Mutating a minibinder against a DUF2383 domain-containing protein

The target is a DUF2383 domain-containing protein from Flavobacteriia.

Target sequence: MKQTTAEAAREQSHIDIVNNLQGILEKNYDAEEGYKEAMLKADNSYLKDYLKNKAATRATFATEISDIILKLNETPKESGSTKGSIHRTWMSIKDAFSSNSDEGILEECIRGDKASIEEYNEVMENQAFPVEITSVLTNQLLQVKKSVNDIKKIEDLF

Starting minibinder: DRSRSRRLEFRFEKPRLLFIFLRFVAPAIQRAENSGGENRRRQRRHAIFLIRRVFRLEIFLFGP

Backbone model:
């Protein structure tokens, strides 16, 4: 069966949408792991609780994106980037852990959140998603933005 | 109010796990039961994966 030009365009759009969602999914798995590592290194109990909640939030985002990919009849990835790739998003957070400063850990986690905001913006600017998918991604983006706006320094956790 | 701050943060963690189970795991199980072929296999794998994630998150949030 020969594929029409319109059918080819829809097939390519599906491929692009899924690939971009898999990319965001990977980023959220990476962020979840980053917050877990930060939590293990943090000393202050309020900071530990904040980091636990951030990890849980990213796990929820990953679950939401996985569900979308599954509804598109594709198999969602089940883990983040390879070890080499994970360092690009959260490498500075790992370096901050060696300093063992709670303030430093929080600062680097906020930097990771800001990177996520840029990644979400980049994907949504370069890929047209159906409105149902855009709604989910926008809600996730707004949650990350609110977190960065509400918590800027360790005193904000008290 | 330090006491109020701490209580709010702890409470948030438990409702989140239940929310994940009710919102995503249960429907995934139901979709797997109502599907066939490759889609059934996909849905079943996803449901198992979500159950494992909820378990790992519970250990992380409330373990040593």
């Amino acid at each position: 069966m020969k594929q029409t030009t319109a059918e080819a365009a829809r097939e390519q759009s599906h491929i692009d949408i899924v690939n971009n969602l898999q990319g965001i999914l990977e980023k959220n798995y990476d962020a979840e792991e980053g917050y877990k590592e930060a939590m293990l290194k943090a000393d202050n109990s309020y900071l530990k609780d904040y980091l636990k909640n951030k990890a849980a939030t990213r796990a929820t985002f990953a679950t939401e994106i996985s569900d979308i990919i599954l509804k598109l009849n594709e198999t969602p990835k089940e883990s983040g980037s390879t070890k080499g790739s994970i360092h690009r998003t959260w490498m500075s957070i790992k370096d901050a852990f060696s300093s063992n400063s709670d303030e430093g850990i929080l600062e680097e986690c906020i930097r990771g959140d800001k990177a996520s905001i840029e990644e979400y913006n980049e994907v949504m600017e370069n890929q047209a998603f159906p409105v149902e998918i855009t709604s989910v991604l926008t809600n996730q983006l707004l949650q990350v933005k609110k977190s960065v706006n509400d918590i800027k320094k360790i005193e904000d956790l008290f | 109010d330090r006491s109020r701050s701490r209580r709010l943060e702890f409470r948030f963690e438990k409702p989140r796990l239940l929310f994940i189970f009710l919102r995503f795991v249960a429907p995934a199980i139901q979709r797997a039961e109502n599907s066939g072929g490759e889609n059934r296999r996909r849905q079943r794998r996803h449901a198992i994966f979500l159950i494992r994630r909820v378990f790992r998150l519970e250990i992380f949030l409330f373990g040593p």

Every structure here is computed, and every effect on binding is a prediction drawn from the modelled interface rather than a measurement.

1. We begin with R6F+E9K, which is predicted to be neutral. Binder position 6 makes no steady contact as either arginine or phenylalanine. Lys9 loses the backbone hydrogen bond that Glu9 makes to the target's Asn53, at no apparent cost. The starting design remains the running best.

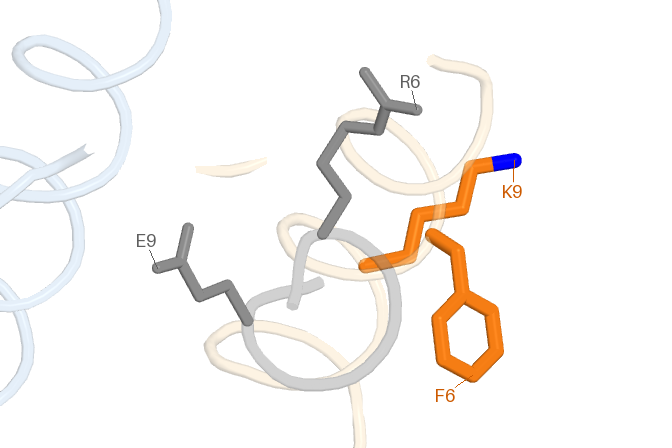
R6F+E9K with the old binder laid onto the new pose, old side chains gray and new ones orange; target residues, blue in these close-ups, are too distant to appear. Only one of the repeated predictions is pictured each time, with dashes for its possible hydrogen bonds; the discussion ignores those that don't recur across predictions.

2. With F49N, the modelled interaction is essentially unchanged. The binder's Phe49 lies against target Tyr29 and Glu78, whereas asparagine reaches only Glu78. Binder Arg53 gains a hydrogen bond to target Thr63, which may compensate. We keep phenylalanine.

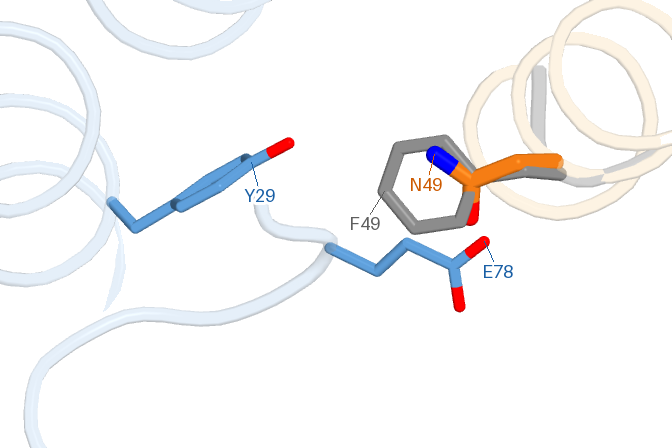
F49N with target Tyr29 and Glu78.

3. E13L+N39M+L57V performs on a par with the running best in silico. Binder position 13 trades a glancing contact with target Asn53 for packing against Lys52, Met39 finds no steady partner, and Val57 still meets target Ala59. The pose shifts: binder Arg42 and His46 gain hydrogen bonds, while Arg31 loses its salt bridge to target Asp67. These changes seem to cancel, and none is kept.

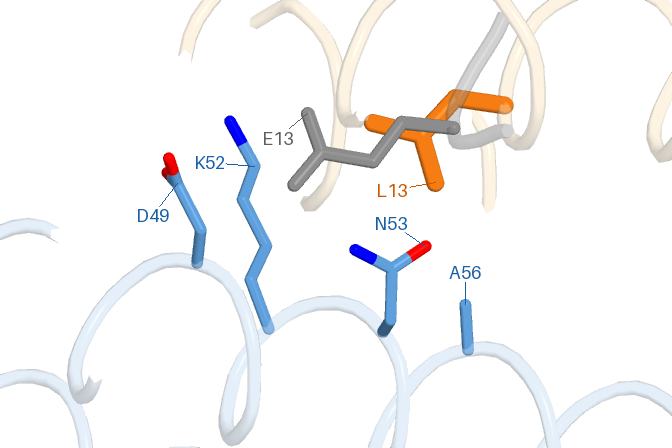
E13L with target Asp49, Lys52, Asn53 and Ala56.

4. F10Y+P27R is predicted to bind better. In the binder's first helix, Phe10 rests on target Asp49. Tyr10 instead settles against Tyr50, Ile151 and Leu157, a hydrophobic patch that suits a ring, and makes a backbone hydrogen bond to Asn53. Binder Ser3 and Arg7 also engage the target's terminal Phe158, and binder Lys14 pairs with Asp49. Position 27 has no steady contact before or after, so tyrosine is the likelier cause, though this mutant cannot separate them. It becomes the running best.

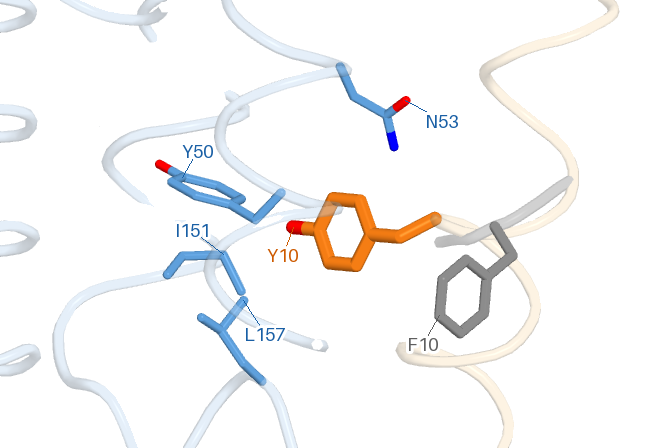
F10Y with target Tyr50, Asn53, Ile151 and Leu157, the old binder laid onto the new pose.

5. For L50I+L61F, in the second helix, the modelled interaction gets much weaker. Binder Leu50 sits against target Thr63, which isoleucine only grazes. Leu61 covers target Lys52 and Ala56, but phenylalanine keeps only Ala56. Farther away, binder Tyr10 loses its hold on target Asn53 and Leu157. The new shapes may seat the helix poorly, though we cannot say which matters more. Both leucines stay.

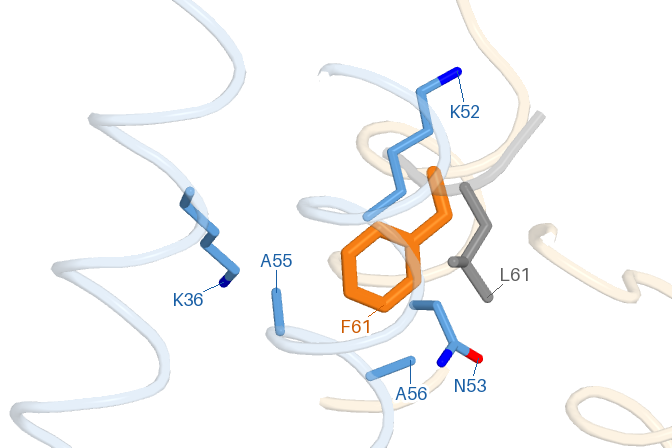
L61F with target Lys36, Lys52, Asn53, Ala55 and Ala56.

6. R7K is predicted to be neutral. Binder Arg7 lies against target Tyr46 and Phe158 and hydrogen-bonds to the latter's backbone. Lysine lets go of Phe158 but packs against Tyr46 and hydrogen-bonds to it. Either long, basic side chain seems to serve, and arginine stays.

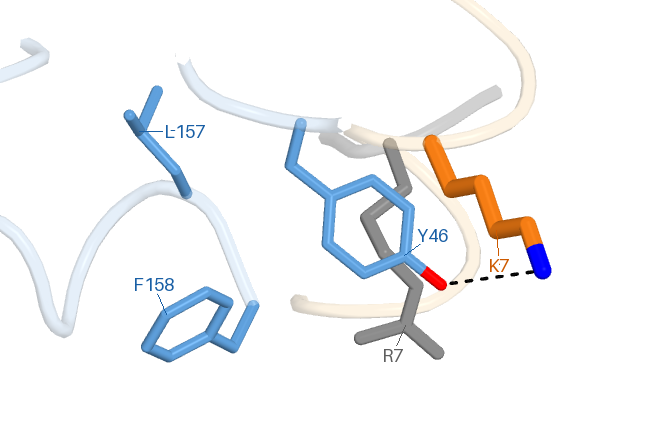
R7K with target Tyr46, Leu157 and Phe158.

7. L61W+P64V underperforms in silico by a wide margin. Binder Trp61 keeps leucine's contacts with target Lys52 and Ala56 and adds a backbone hydrogen bond to Lys52, while Val64 loses proline's faint contacts. Elsewhere, binder Gly63 loses its backbone bond to Lys52, and Leu17 leaves target Asn53. These changes hardly explain so large a drop. A ring at position 61 may disturb its neighbours, but the valine could also contribute. Neither is kept.

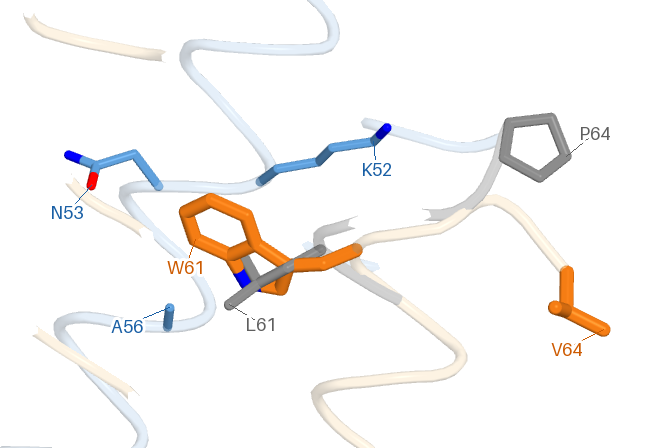
L61W+P64V with target Lys52, Asn53 and Ala56.

8. R11I+F24R+L50T is predicted to be strongly deleterious. Binder Arg24 keeps phenylalanine's packing against target Thr63 and Glu64 and adds salt bridges to Glu64 and Asp67. However, Thr50 no longer reaches Thr63, and Ile11 loses a marginal contact with target Tyr46. As in mutant 5, a beta-branched residue replaces Leu50, and such residues suit helices less well. That is a plausible cause, though unproven, and the new salt bridges do not save the mutant. We discard it.

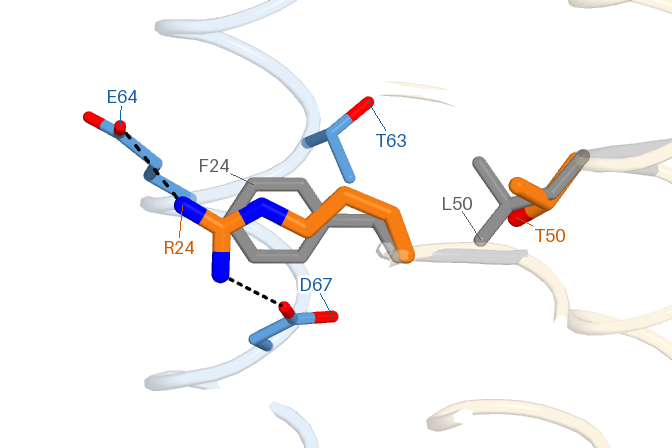
F24R+L50T with target Thr63, Glu64 and Asp67.

9. With R6W, the modelled interaction gets stronger. Binder Arg6 only skims target Asp150, Ile151 and Asp156, whereas tryptophan lays its broad ring against Tyr50, Ile151 and Leu157. Binder Tyr10 leaves Tyr50, and Arg7 gains a hydrogen bond to target Tyr46. Covering the hydrophobic patch probably explains the gain. Phenylalanine found no contact here in mutant 1, so tryptophan's size, or the mutations adopted since, may matter. This is the new running best.

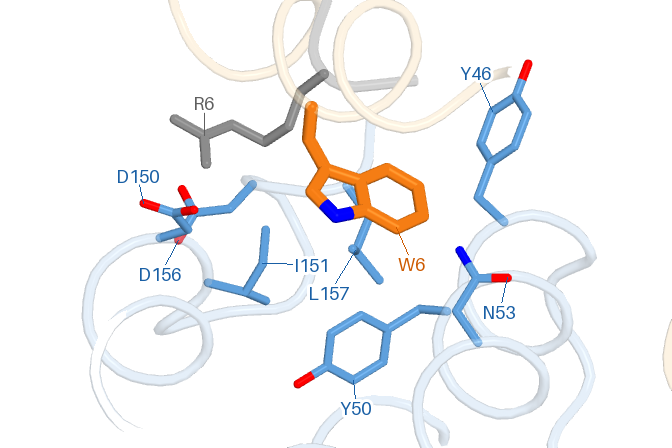
R6W with target Tyr46, Tyr50, Asn53, Asp150, Ile151, Asp156 and Leu157.

10. E13A+P64N is predicted to bind worse. Shortening binder Glu13 to alanine removes most of its packing against target Asn53, while Asn64 makes firmer contact with target Met39. Binder Arg7 and Tyr10 lose their hydrogen bonds to target Tyr46 and Lys146, respectively. Since leucine was tolerated at position 13, a longer side chain may help there, but the loss of proline could matter too. We keep neither mutation.

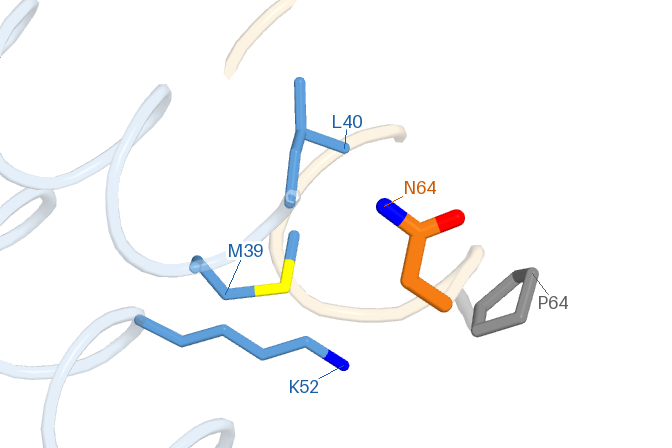
P64N with target Met39, Leu40 and Lys52.

11. R42Q+F49E+G63T underperforms in silico. Binder Arg42 spans target Leu70, Asn73 and Thr75 and hydrogen-bonds to the Asn73 backbone. The shorter glutamine keeps Leu70 and bonds to Thr75, but loses Asn73. Binder Glu49 loses both target Tyr29 and Glu78, perhaps repelled by the latter, which neutral asparagine still touched in mutant 2. Binder Thr63 preserves glycine's backbone bond to target Lys52. Blame cannot be divided, and the running best stands.

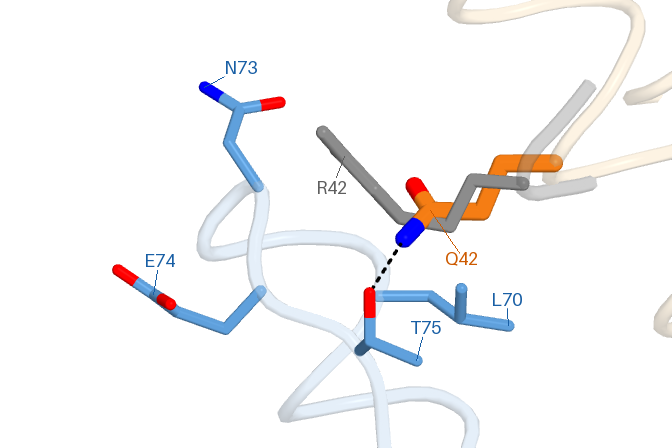
R42Q with target Leu70, Asn73, Glu74 and Thr75.

12. Y10F, a reversion, is predicted to be deleterious. In the running best, binder Tyr10 hydrogen-bonds to target Lys146 and Asp150. Phenylalanine loses those bonds and merely brushes Asn53. Only the hydroxyl differs, so we can infer that it is valuable here, with Trp6 now covering the hydrophobic patch. Tyrosine stays.

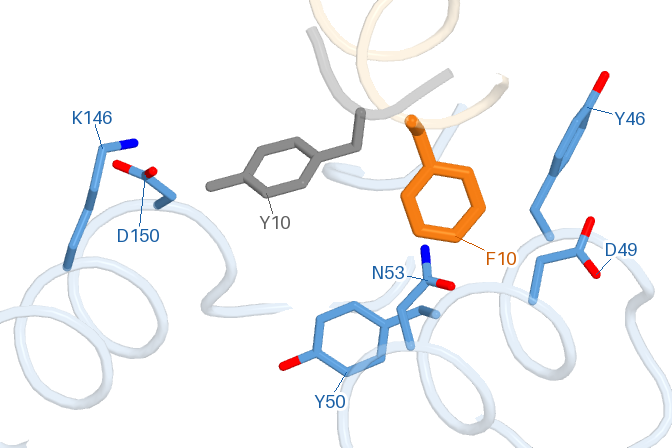
Y10F with target Tyr46, Asp49, Tyr50, Asn53, Lys146 and Asp150.

13. K14F+N39V leaves the modelled interaction about as strong as before. Binder Phe14 gives up lysine's salt bridge to target Asp49 and hydrogen bond to Asn53, but lies against Lys52 and Asn53. Val39, like asparagine, scarcely reaches target Asn73. Binder Tyr10 gains packing as Trp6 loses some, apparently an even trade. Neither mutation is carried forward.

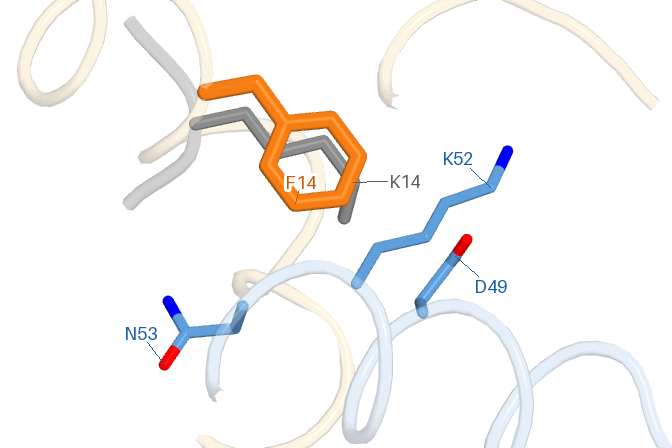
K14F with target Asp49, Lys52 and Asn53.

14. E9R+F24A+Q43N outperforms the running best in silico. Binder Glu9 pairs with target Lys146 but sits close to the like-charged Asp150. Arginine removes both interactions and only grazes Asp150. Ala24 keeps target Thr63 while giving up Glu64 and Asp67, and binder Phe21 now meets Thr63 as Leu50 leaves it. Position 43 stays at the fringe of target Leu70. Relief of repulsion or a closer fit around Thr63 could explain the gain, but no mutation is isolated. All three are carried forward.

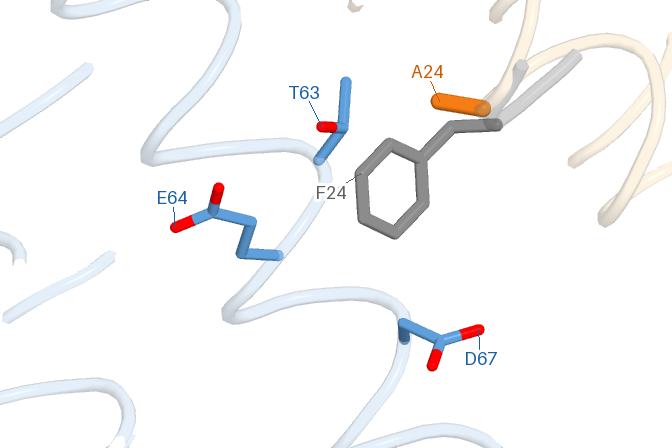
F24A with target Thr63, Glu64 and Asp67.

15. R16E+L17F+I20V is predicted to bind much worse. Binder Leu17 nestles against target Asn53, Ala56 and Thr57, whereas phenylalanine only skims Ala56 and Thr60. Binder Val20 keeps target Thr60 and adds Thr63, and position 16 has no steady contact either way. The pose shifts, separating binder Trp6, Arg7 and Tyr10 from target Ile151, Tyr46 and Lys146, respectively. The ring may be too bulky for leucine's place. The running best is unchanged.

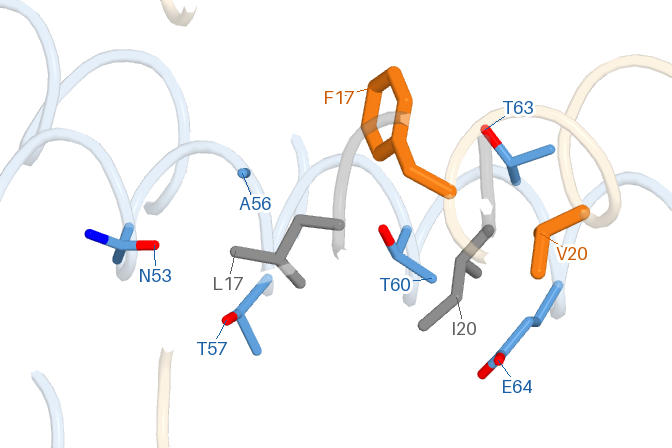
L17F+I20V with target Asn53, Ala56, Thr57, Thr60, Thr63 and Glu64.

16. With R16E+L17F+H46F, the modelled interaction gets weaker. Binder Phe46 extends histidine's contact with target Leu70 to Thr75, Pro76 and Glu78. Yet Phe17 again leaves leucine's site, resting on target Thr60, while Glu16 makes no steady contact. The pose shifts, with the same losses at binder positions 6, 7 and 10. This points to the shared R16E+L17F pair, more plausibly the phenylalanine. The milder drop could reflect either Phe46 or the retained Ile20. We keep none of these mutations.

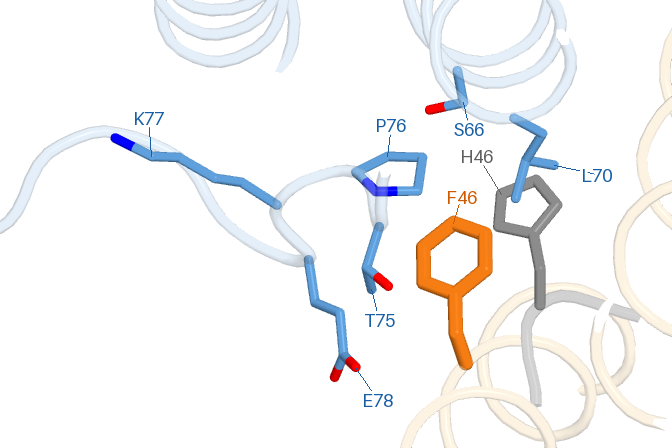
H46F with target Ser66, Leu70, Thr75, Pro76, Lys77 and Glu78.

The overall best is mutant 14, which carries R6W+E9R+F10Y+F24A+P27R+Q43N. It is predicted to bind far better than the starting design, with a confidently modelled interface.

Final minibinder: DRSRSWRLRYRFEKPRLLFIFLRAVARAIQRAENSGGENRRRNRRHAIFLIRRVFRLEIFLFGP

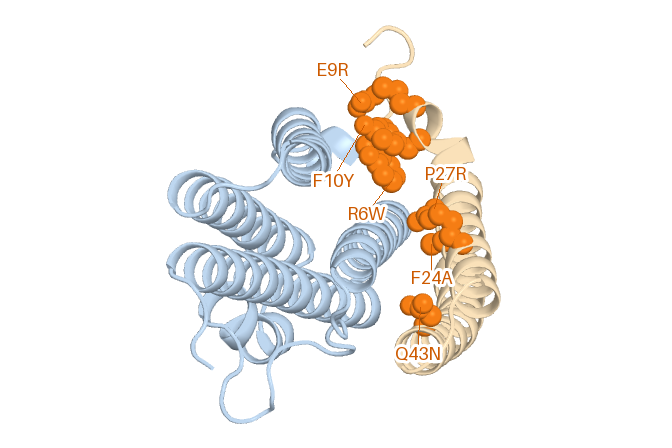
The final complex, with the target pale blue, the binder pale orange and side chains that differ from the start as orange spheres.

So what does this target want? Most clearly, the predictions favor tryptophan at binder position 6, covering target Tyr50, Ile151 and Leu157, and tyrosine at position 10, bonding to target Lys146 and Asp150. Single mutations support both. Beside them, either arginine or lysine at position 7 suits target Tyr46.

With less certainty, they favor aliphatic side chains along the target helix from Lys52 to Thr63, namely binder Leu17, Ile20 and Leu61, with Phe21 and a small Ala24 meeting Thr63. Binder Leu50 seems worth keeping too, although it no longer touches that threonine. The model also rests on binder Arg42 reaching the target's Asn73 loop, and on residues never mutated here: Arg31, Arg45 and Arg53 pair with target Asp67, Glu78 and Glu32, and Phe60 lies against target Lys36, Met39, Lys52 and Ala55.

The predictions argue against removing the hydroxyl of binder Tyr10. They also caution against rings at binder positions 17 and 61, beta-branched residues at 50 and an acid at 49, though each of these appears only alongside other mutations. Above all, they favor mutations that preserve the fit of both helices, since extra salt bridges or packing at one site can come with a weaker modelled interface overall.